# Nanobody swaps against a bacterial virulence factor domain-containing protein

Target, a bacterial virulence factor domain-containing protein: MAQRILVFWRDIPAQVIVRAGRRTARRTLSARFQEAIDRAAMRAGLTGTDAYLAAWRRSDPEPCGEDPEAEADRLAAEIEAAYPPERLRRLVVAGGHEPMDEPPSNRETSRR

Starting nanobody, numbered sequentially along the chain: QVQLVETGGGLVQPGGSLRLSCTASGFTSGFHIMYWVRQAPGKGLEWLSGITISSGDTSYARSVKGRFTISRDNAKNTLYLQMNSLQPDDTAVYFCVKGVFDPSIGTPVLYWGQGTQVTVSS

All structures and outcomes here are computed rather than measured, so every statement about binding is a prediction from a modeled interface.

## Design 1: S54K

S54K, in CDR2, scores far above the starting nanobody. Ser54 hydrogen-bonds to target Glu35, whereas the lysine only grazes it, so the opposite charges are not an evident explanation. The benefit may come from neighboring binder residues: Ser55 now rests against target Arg39, and Asp57 against target Met42. This design becomes the current lead.

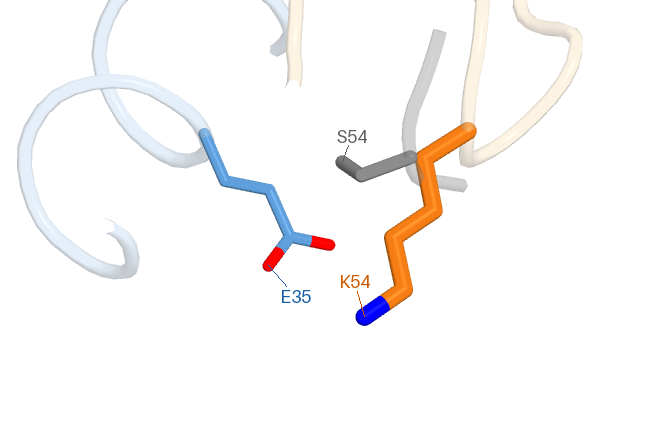
S54K beside target Glu35, with the old side chain in gray, the new one in orange and the target in blue. Throughout, dashed lines are the polar contacts of just the one model drawn; the text counts only contacts that most of the models share.

## Design 2: F101R

With F101R in CDR3, computed binding goes down sharply. In the current lead, Phe101 sits against target Ala14, Gln15, Thr28 and Trp56, all on strands. The arginine variant has no reliable bound arrangement, probably because a flexible, charged chain is a poor substitute for a flat ring on this partly hydrophobic surface.

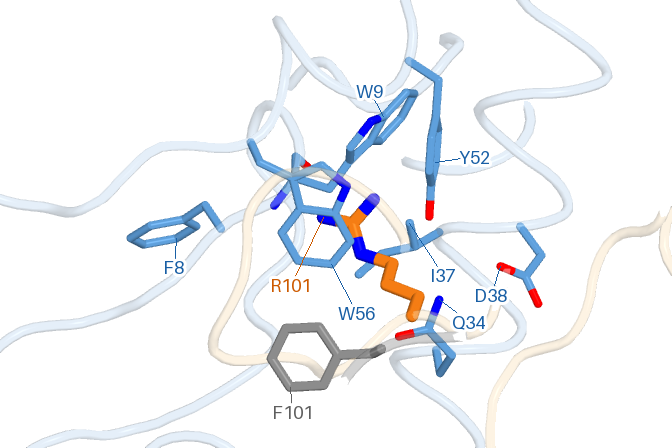
F101R laid onto the earlier design's pose, among target residues including Phe8, Trp9, Tyr52 and Trp56.

## Design 3: G50I

The CDR2 swap G50I is computed to be strongly unfavorable. Gly50 just brushes target Met42, which might suggest a gap for a hydrophobic group to fill. With isoleucine, however, the nanobody cannot be placed with confidence. There may be too little room here for a bulky side chain.

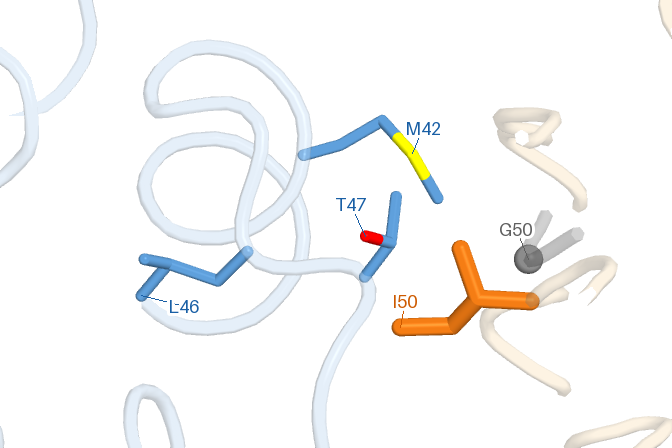
G50I with target Met42, Leu46 and Thr47.

## Design 4: S104D

S104D, in CDR3, scores far below the current lead. Ser104 makes a backbone hydrogen bond with target Arg26. Aspartate could in principle pair with that arginine, but no dependable complex emerges. One reading is that this contact needs a particular loop shape, which serine supports better.

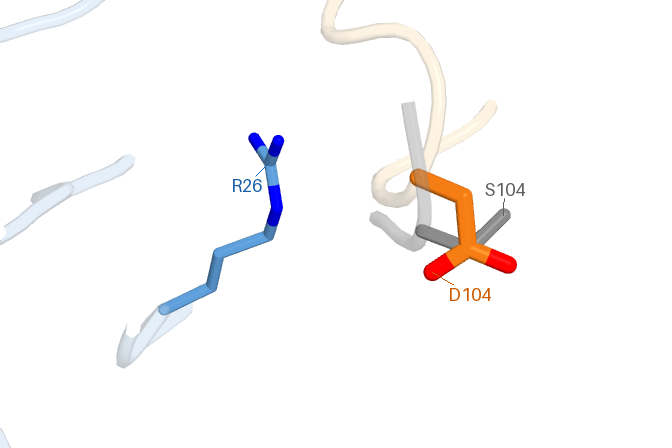
S104D next to target Arg26.

## Design 5: P108F

Computed binding goes far down when CDR3 takes P108F. Pro108 nestles against target Tyr52, Leu53 and Trp56, while the variant's position on the target is uncertain. Phenylalanine is hydrophobic enough for such a patch, so the likelier problems are its size and the loss of proline's restraint on the backbone.

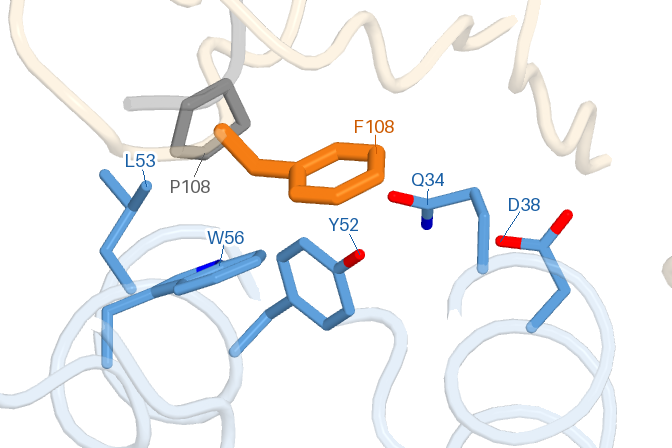
P108F with target Gln34, Asp38, Tyr52, Leu53 and Trp56.

## Design 6: F101S

F101S puts a small polar residue in CDR3 and is computed to be highly unfavorable. No convincing pose remains. Serine presumably cannot cover the surface that Phe101 occupies across target Ala14, Gln15, Thr28 and Trp56. Together with F101R, this points to a need for hydrophobic bulk, which neither replacement supplies as the ring does.

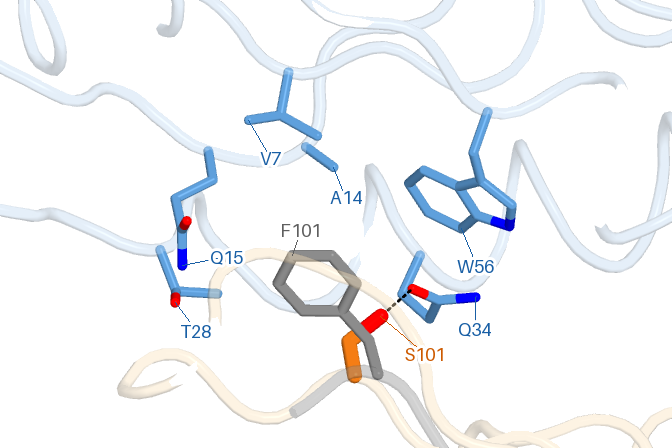
F101S with target Val7, Ala14, Gln15, Thr28, Gln34 and Trp56.

## Design 7: S55T

The design carrying S55T in CDR2 scores well below the current lead. Ser55 lies against target Arg39, on a helix. Threonine keeps the hydroxyl and adds only a methyl group, yet the binding mode becomes uncertain. Branching so near the backbone may crowd the loop, though the contacts do not establish that.

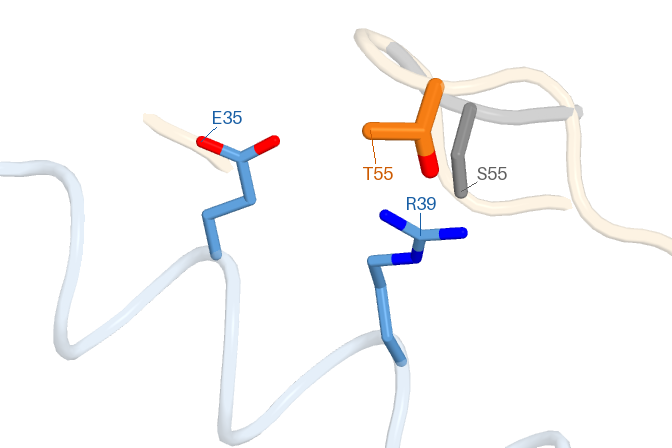
S55T near target Glu35 and Arg39.

## Design 8: T52E

T52E, also in CDR2, sends computed binding steeply down. Thr52 fits against Asp38 and Met42 on the target helix, and the glutamate variant yields no trustworthy complex. A longer side chain may not fit this spot, and its negative charge could also be repelled by target Asp38.

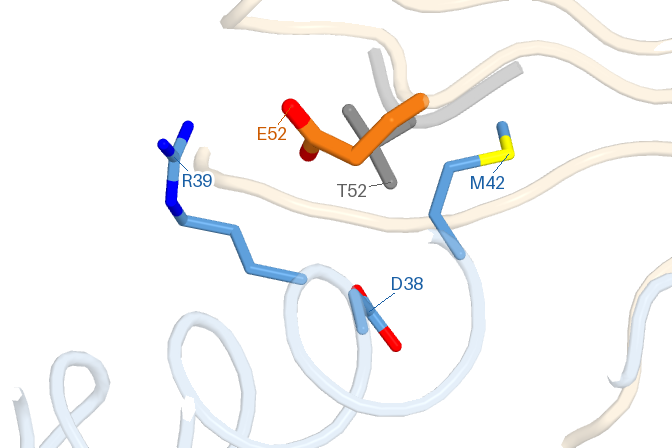
T52E facing target Asp38, Arg39 and Met42.

## Design 9: P103L

P103L in CDR3 is computed to be unfavorable. Leucine keeps proline's backbone hydrogen bond with target Gln15 and adds contact with target Thr28. Elsewhere, though, binder Ser104 loses its backbone hydrogen bond to target Arg26, and binder Ser55 parts from target Arg39. Those losses appear to outweigh the local gain, perhaps because proline holds the loop in shape.

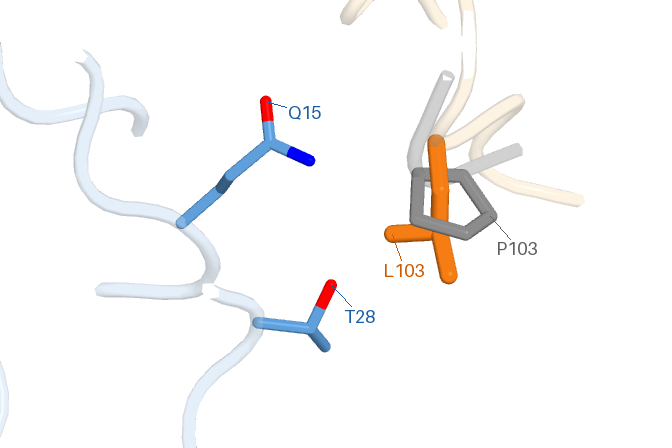
P103L with target Gln15 and Thr28.

## Design 10: T52Q and P103L

Pairing T52Q in CDR2 with P103L in CDR3 scores far below the current lead. There, Thr52 touches target Asp38 and Met42, and Pro103 has its backbone bond to target Gln15; the double variant cannot be reliably positioned. Since P103L alone costs less, glutamine probably adds to the damage, possibly through its length, but it is not tested separately.

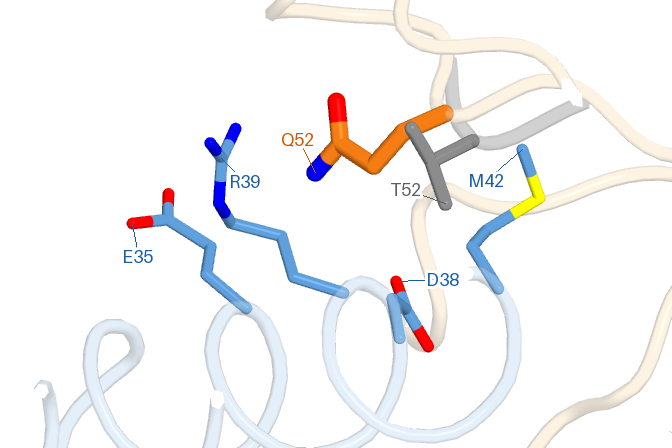
T52Q with target Glu35, Asp38, Arg39 and Met42.

## Design 11: D57S

Computed binding goes down a long way with D57S in CDR2. Asp57 forms a salt bridge with target Arg39 and leans on target Met42. Serine is shorter and neutral, so it cannot make that ion pair, which may be why the modeled complex becomes doubtful.

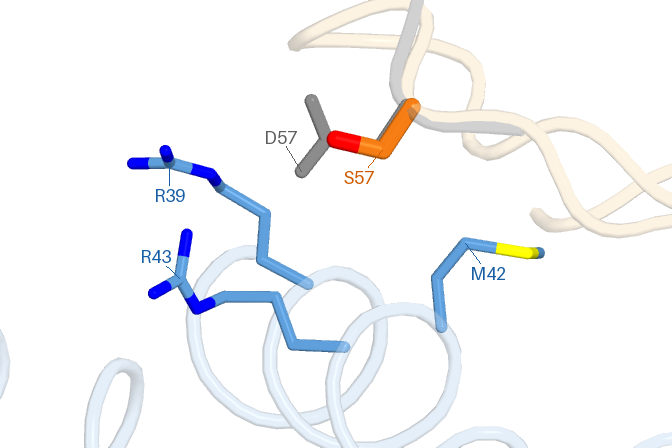
D57S laid onto the earlier design's pose, near target Arg39, Met42 and Arg43.

## Design 12: F31D

In CDR1, F31D is computed to be very unfavorable. Phe31 lies along the target helix at Ala31 and Glu35, whereas the aspartate variant has no well-defined placement. The swap removes a broad packing surface and would bring negative charge near target Glu35 and Asp38. Either effect could contribute.

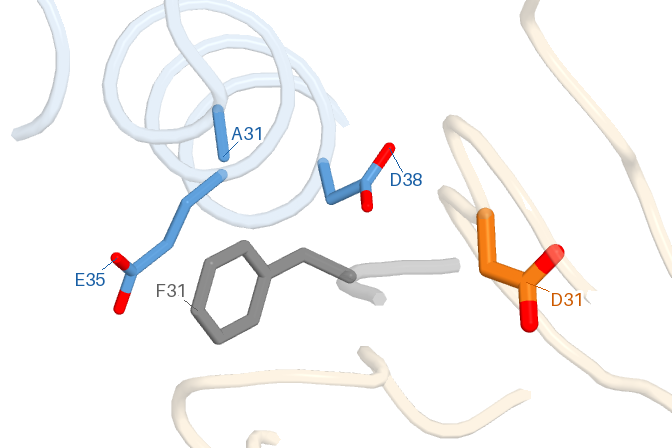
F31D laid onto the earlier design's pose, with target Ala31, Glu35 and Asp38.

## Design 13: D57E

D57E lengthens the CDR2 acid by one carbon and scores far below the current lead. Glutamate retains the salt bridge to target Arg39 and also packs against it. However, aspartate's contact with target Met42 disappears, and binder Tyr35 comes away from target Thr49. Charge alone seems insufficient, and the shorter reach of aspartate may let the surrounding surfaces meet.

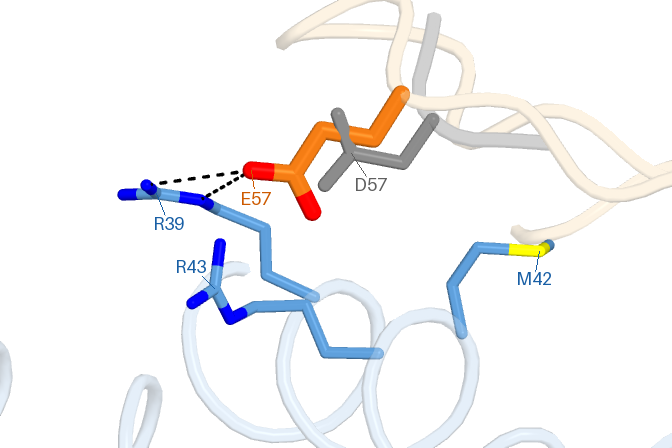
D57E with target Arg39, Met42 and Arg43.

## Design 14: S104G

With S104G in CDR3, computed binding goes down. Serine's backbone hydrogen bond to target Arg26 gives way to a glancing contact. Glycine has the atoms needed for that bond, so its greater flexibility is a plausible cause. As S104D also suggests, a side chain can matter even when the backbone makes the contact.

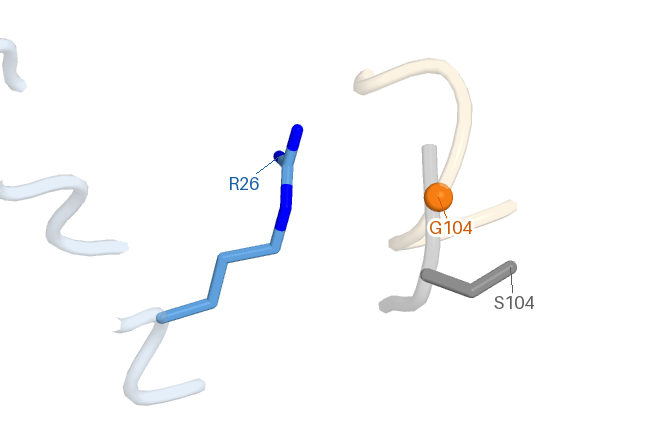
S104G beside target Arg26.

## Design 15: G50H and L110T

G50H in CDR2 and L110T in CDR3 are together computed to be strongly unfavorable. His50 meets target Thr47, where glycine only skimmed target Met42. Leu110 packed against target Thr49 and Leu53, but threonine hardly reaches the latter.

The whole pose shifts as well. Binder Phe31 leaves target Ala31 and Glu35 for Ala14, Gln15 and Trp56, and binder His32 loses its backbone hydrogen bond to target Asp38. Added bulk at one site and lost packing at the other could each be responsible.

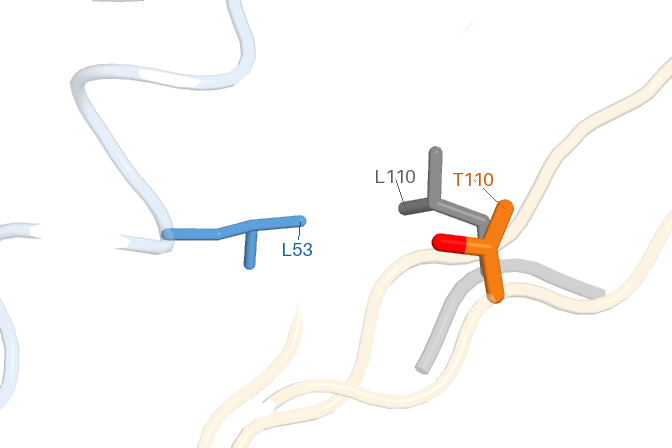
L110T near target Leu53, with the old binder laid onto the new pose.

## Design 16: D57N

The CDR2 swap D57N drives computed binding far down. Asparagine is about the size of aspartate but lacks the charge for a salt bridge with target Arg39, and no credible pose results. Taken with D57S and D57E, this suggests that the position needs both aspartate's charge and its length. The current lead still carries only S54K.

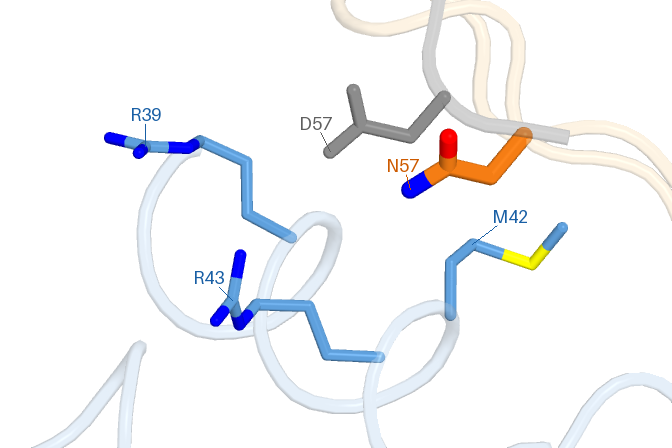
D57N alongside target Arg39, Met42 and Arg43.

## Design 17: F31Y and G99A

Combining F31Y in CDR1 with G99A in CDR3 scores far above the current lead. Tyr31 keeps an aromatic side chain against target Glu35, though phenylalanine's contact with target Ala31 drops out. Gly99 had no consistent partner, while Ala99 rests on target Tyr52. The methyl group may fill a small gap, and tyrosine's hydroxyl may suit the polar helix face, but their contributions cannot be separated. Both swaps join S54K in the current lead.

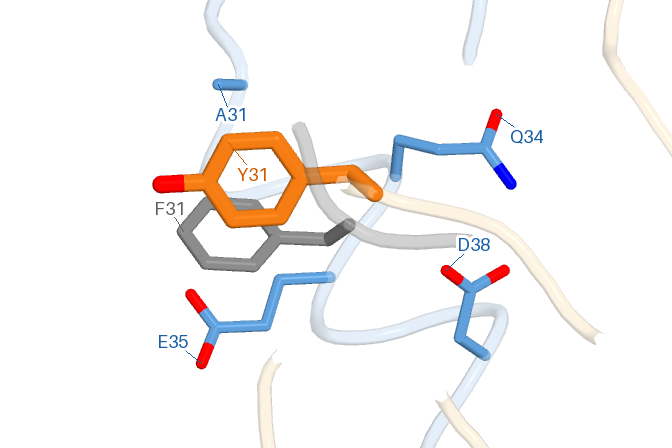
F31Y with target Ala31, Gln34, Glu35 and Asp38.

## Design 18: T107S

Computed binding goes up with T107S in CDR3. Neither threonine nor serine holds a lasting contact with the target, but binder Tyr31 gains packing against target Gln34. The local contacts do not explain the result; removing a methyl group might let the loop settle differently. The swap is kept.

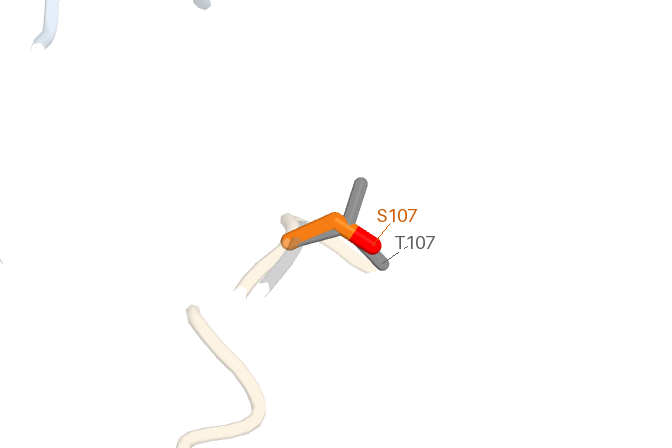
T107S, with no target residue close enough to be drawn.

## The resulting nanobody

The best design of the series carries F31Y, S54K, G99A and T107S. It scores far above the start, and its interface is predicted with confidence.

Its sequence: QVQLVETGGGLVQPGGSLRLSCTASGFTSGYHIMYWVRQAPGKGLEWLSGITIKSGDTSYARSVKGRFTISRDNAKNTLYLQMNSLQPDDTAVYFCVKAVFDPSIGSPVLYWGQGTQVTVSS

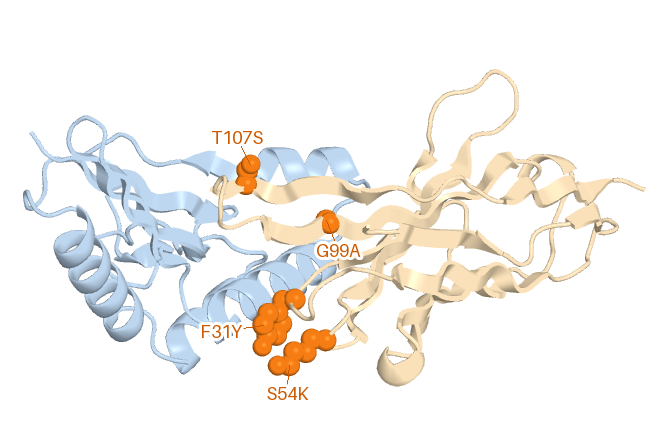
The whole final complex, with the target in pale blue, the binder in pale orange and the side chains that differ from the start as orange spheres.

## What this target wants from a binder

Along the target helix from Ala31 to Met42, the predictions favor an aromatic residue at binder position 31, with His32 bonding through the backbone and Ile33 packing beside it. In CDR2 they favor compact side chains at Thr52 and Ser55, and specifically aspartate at 57, which pairs with target Arg39 while touching Met42. Lysine is preferred to serine at binder position 54, apparently for indirect reasons.

On the target's strands and around its Tyr52 and Leu53, the predictions favor hydrophobic CDR3 residues. Binder Phe101 and Pro108 both meet target Trp56, while Ala99 and Leu110, tested only in paired swaps, extend the packing. Binder Pro103 makes a backbone hydrogen bond with target Gln15, as Ile105 and Gly106 do with target Arg58. Loop shape therefore probably matters, and serine is the preferred residue tried at binder positions 104 and 107. Binder Tyr35 and Trp47 cover target Thr47 to Thr49, though neither is varied.

In the binder, the predictions argue against bulk at 50 or 108, longer side chains at 52 or 57, branching at 55, losing the charge at 57, and giving up the rings at 31, 101 or 103. Even a conservative swap can carry a large predicted cost, so size and shape deserve as much attention as charge.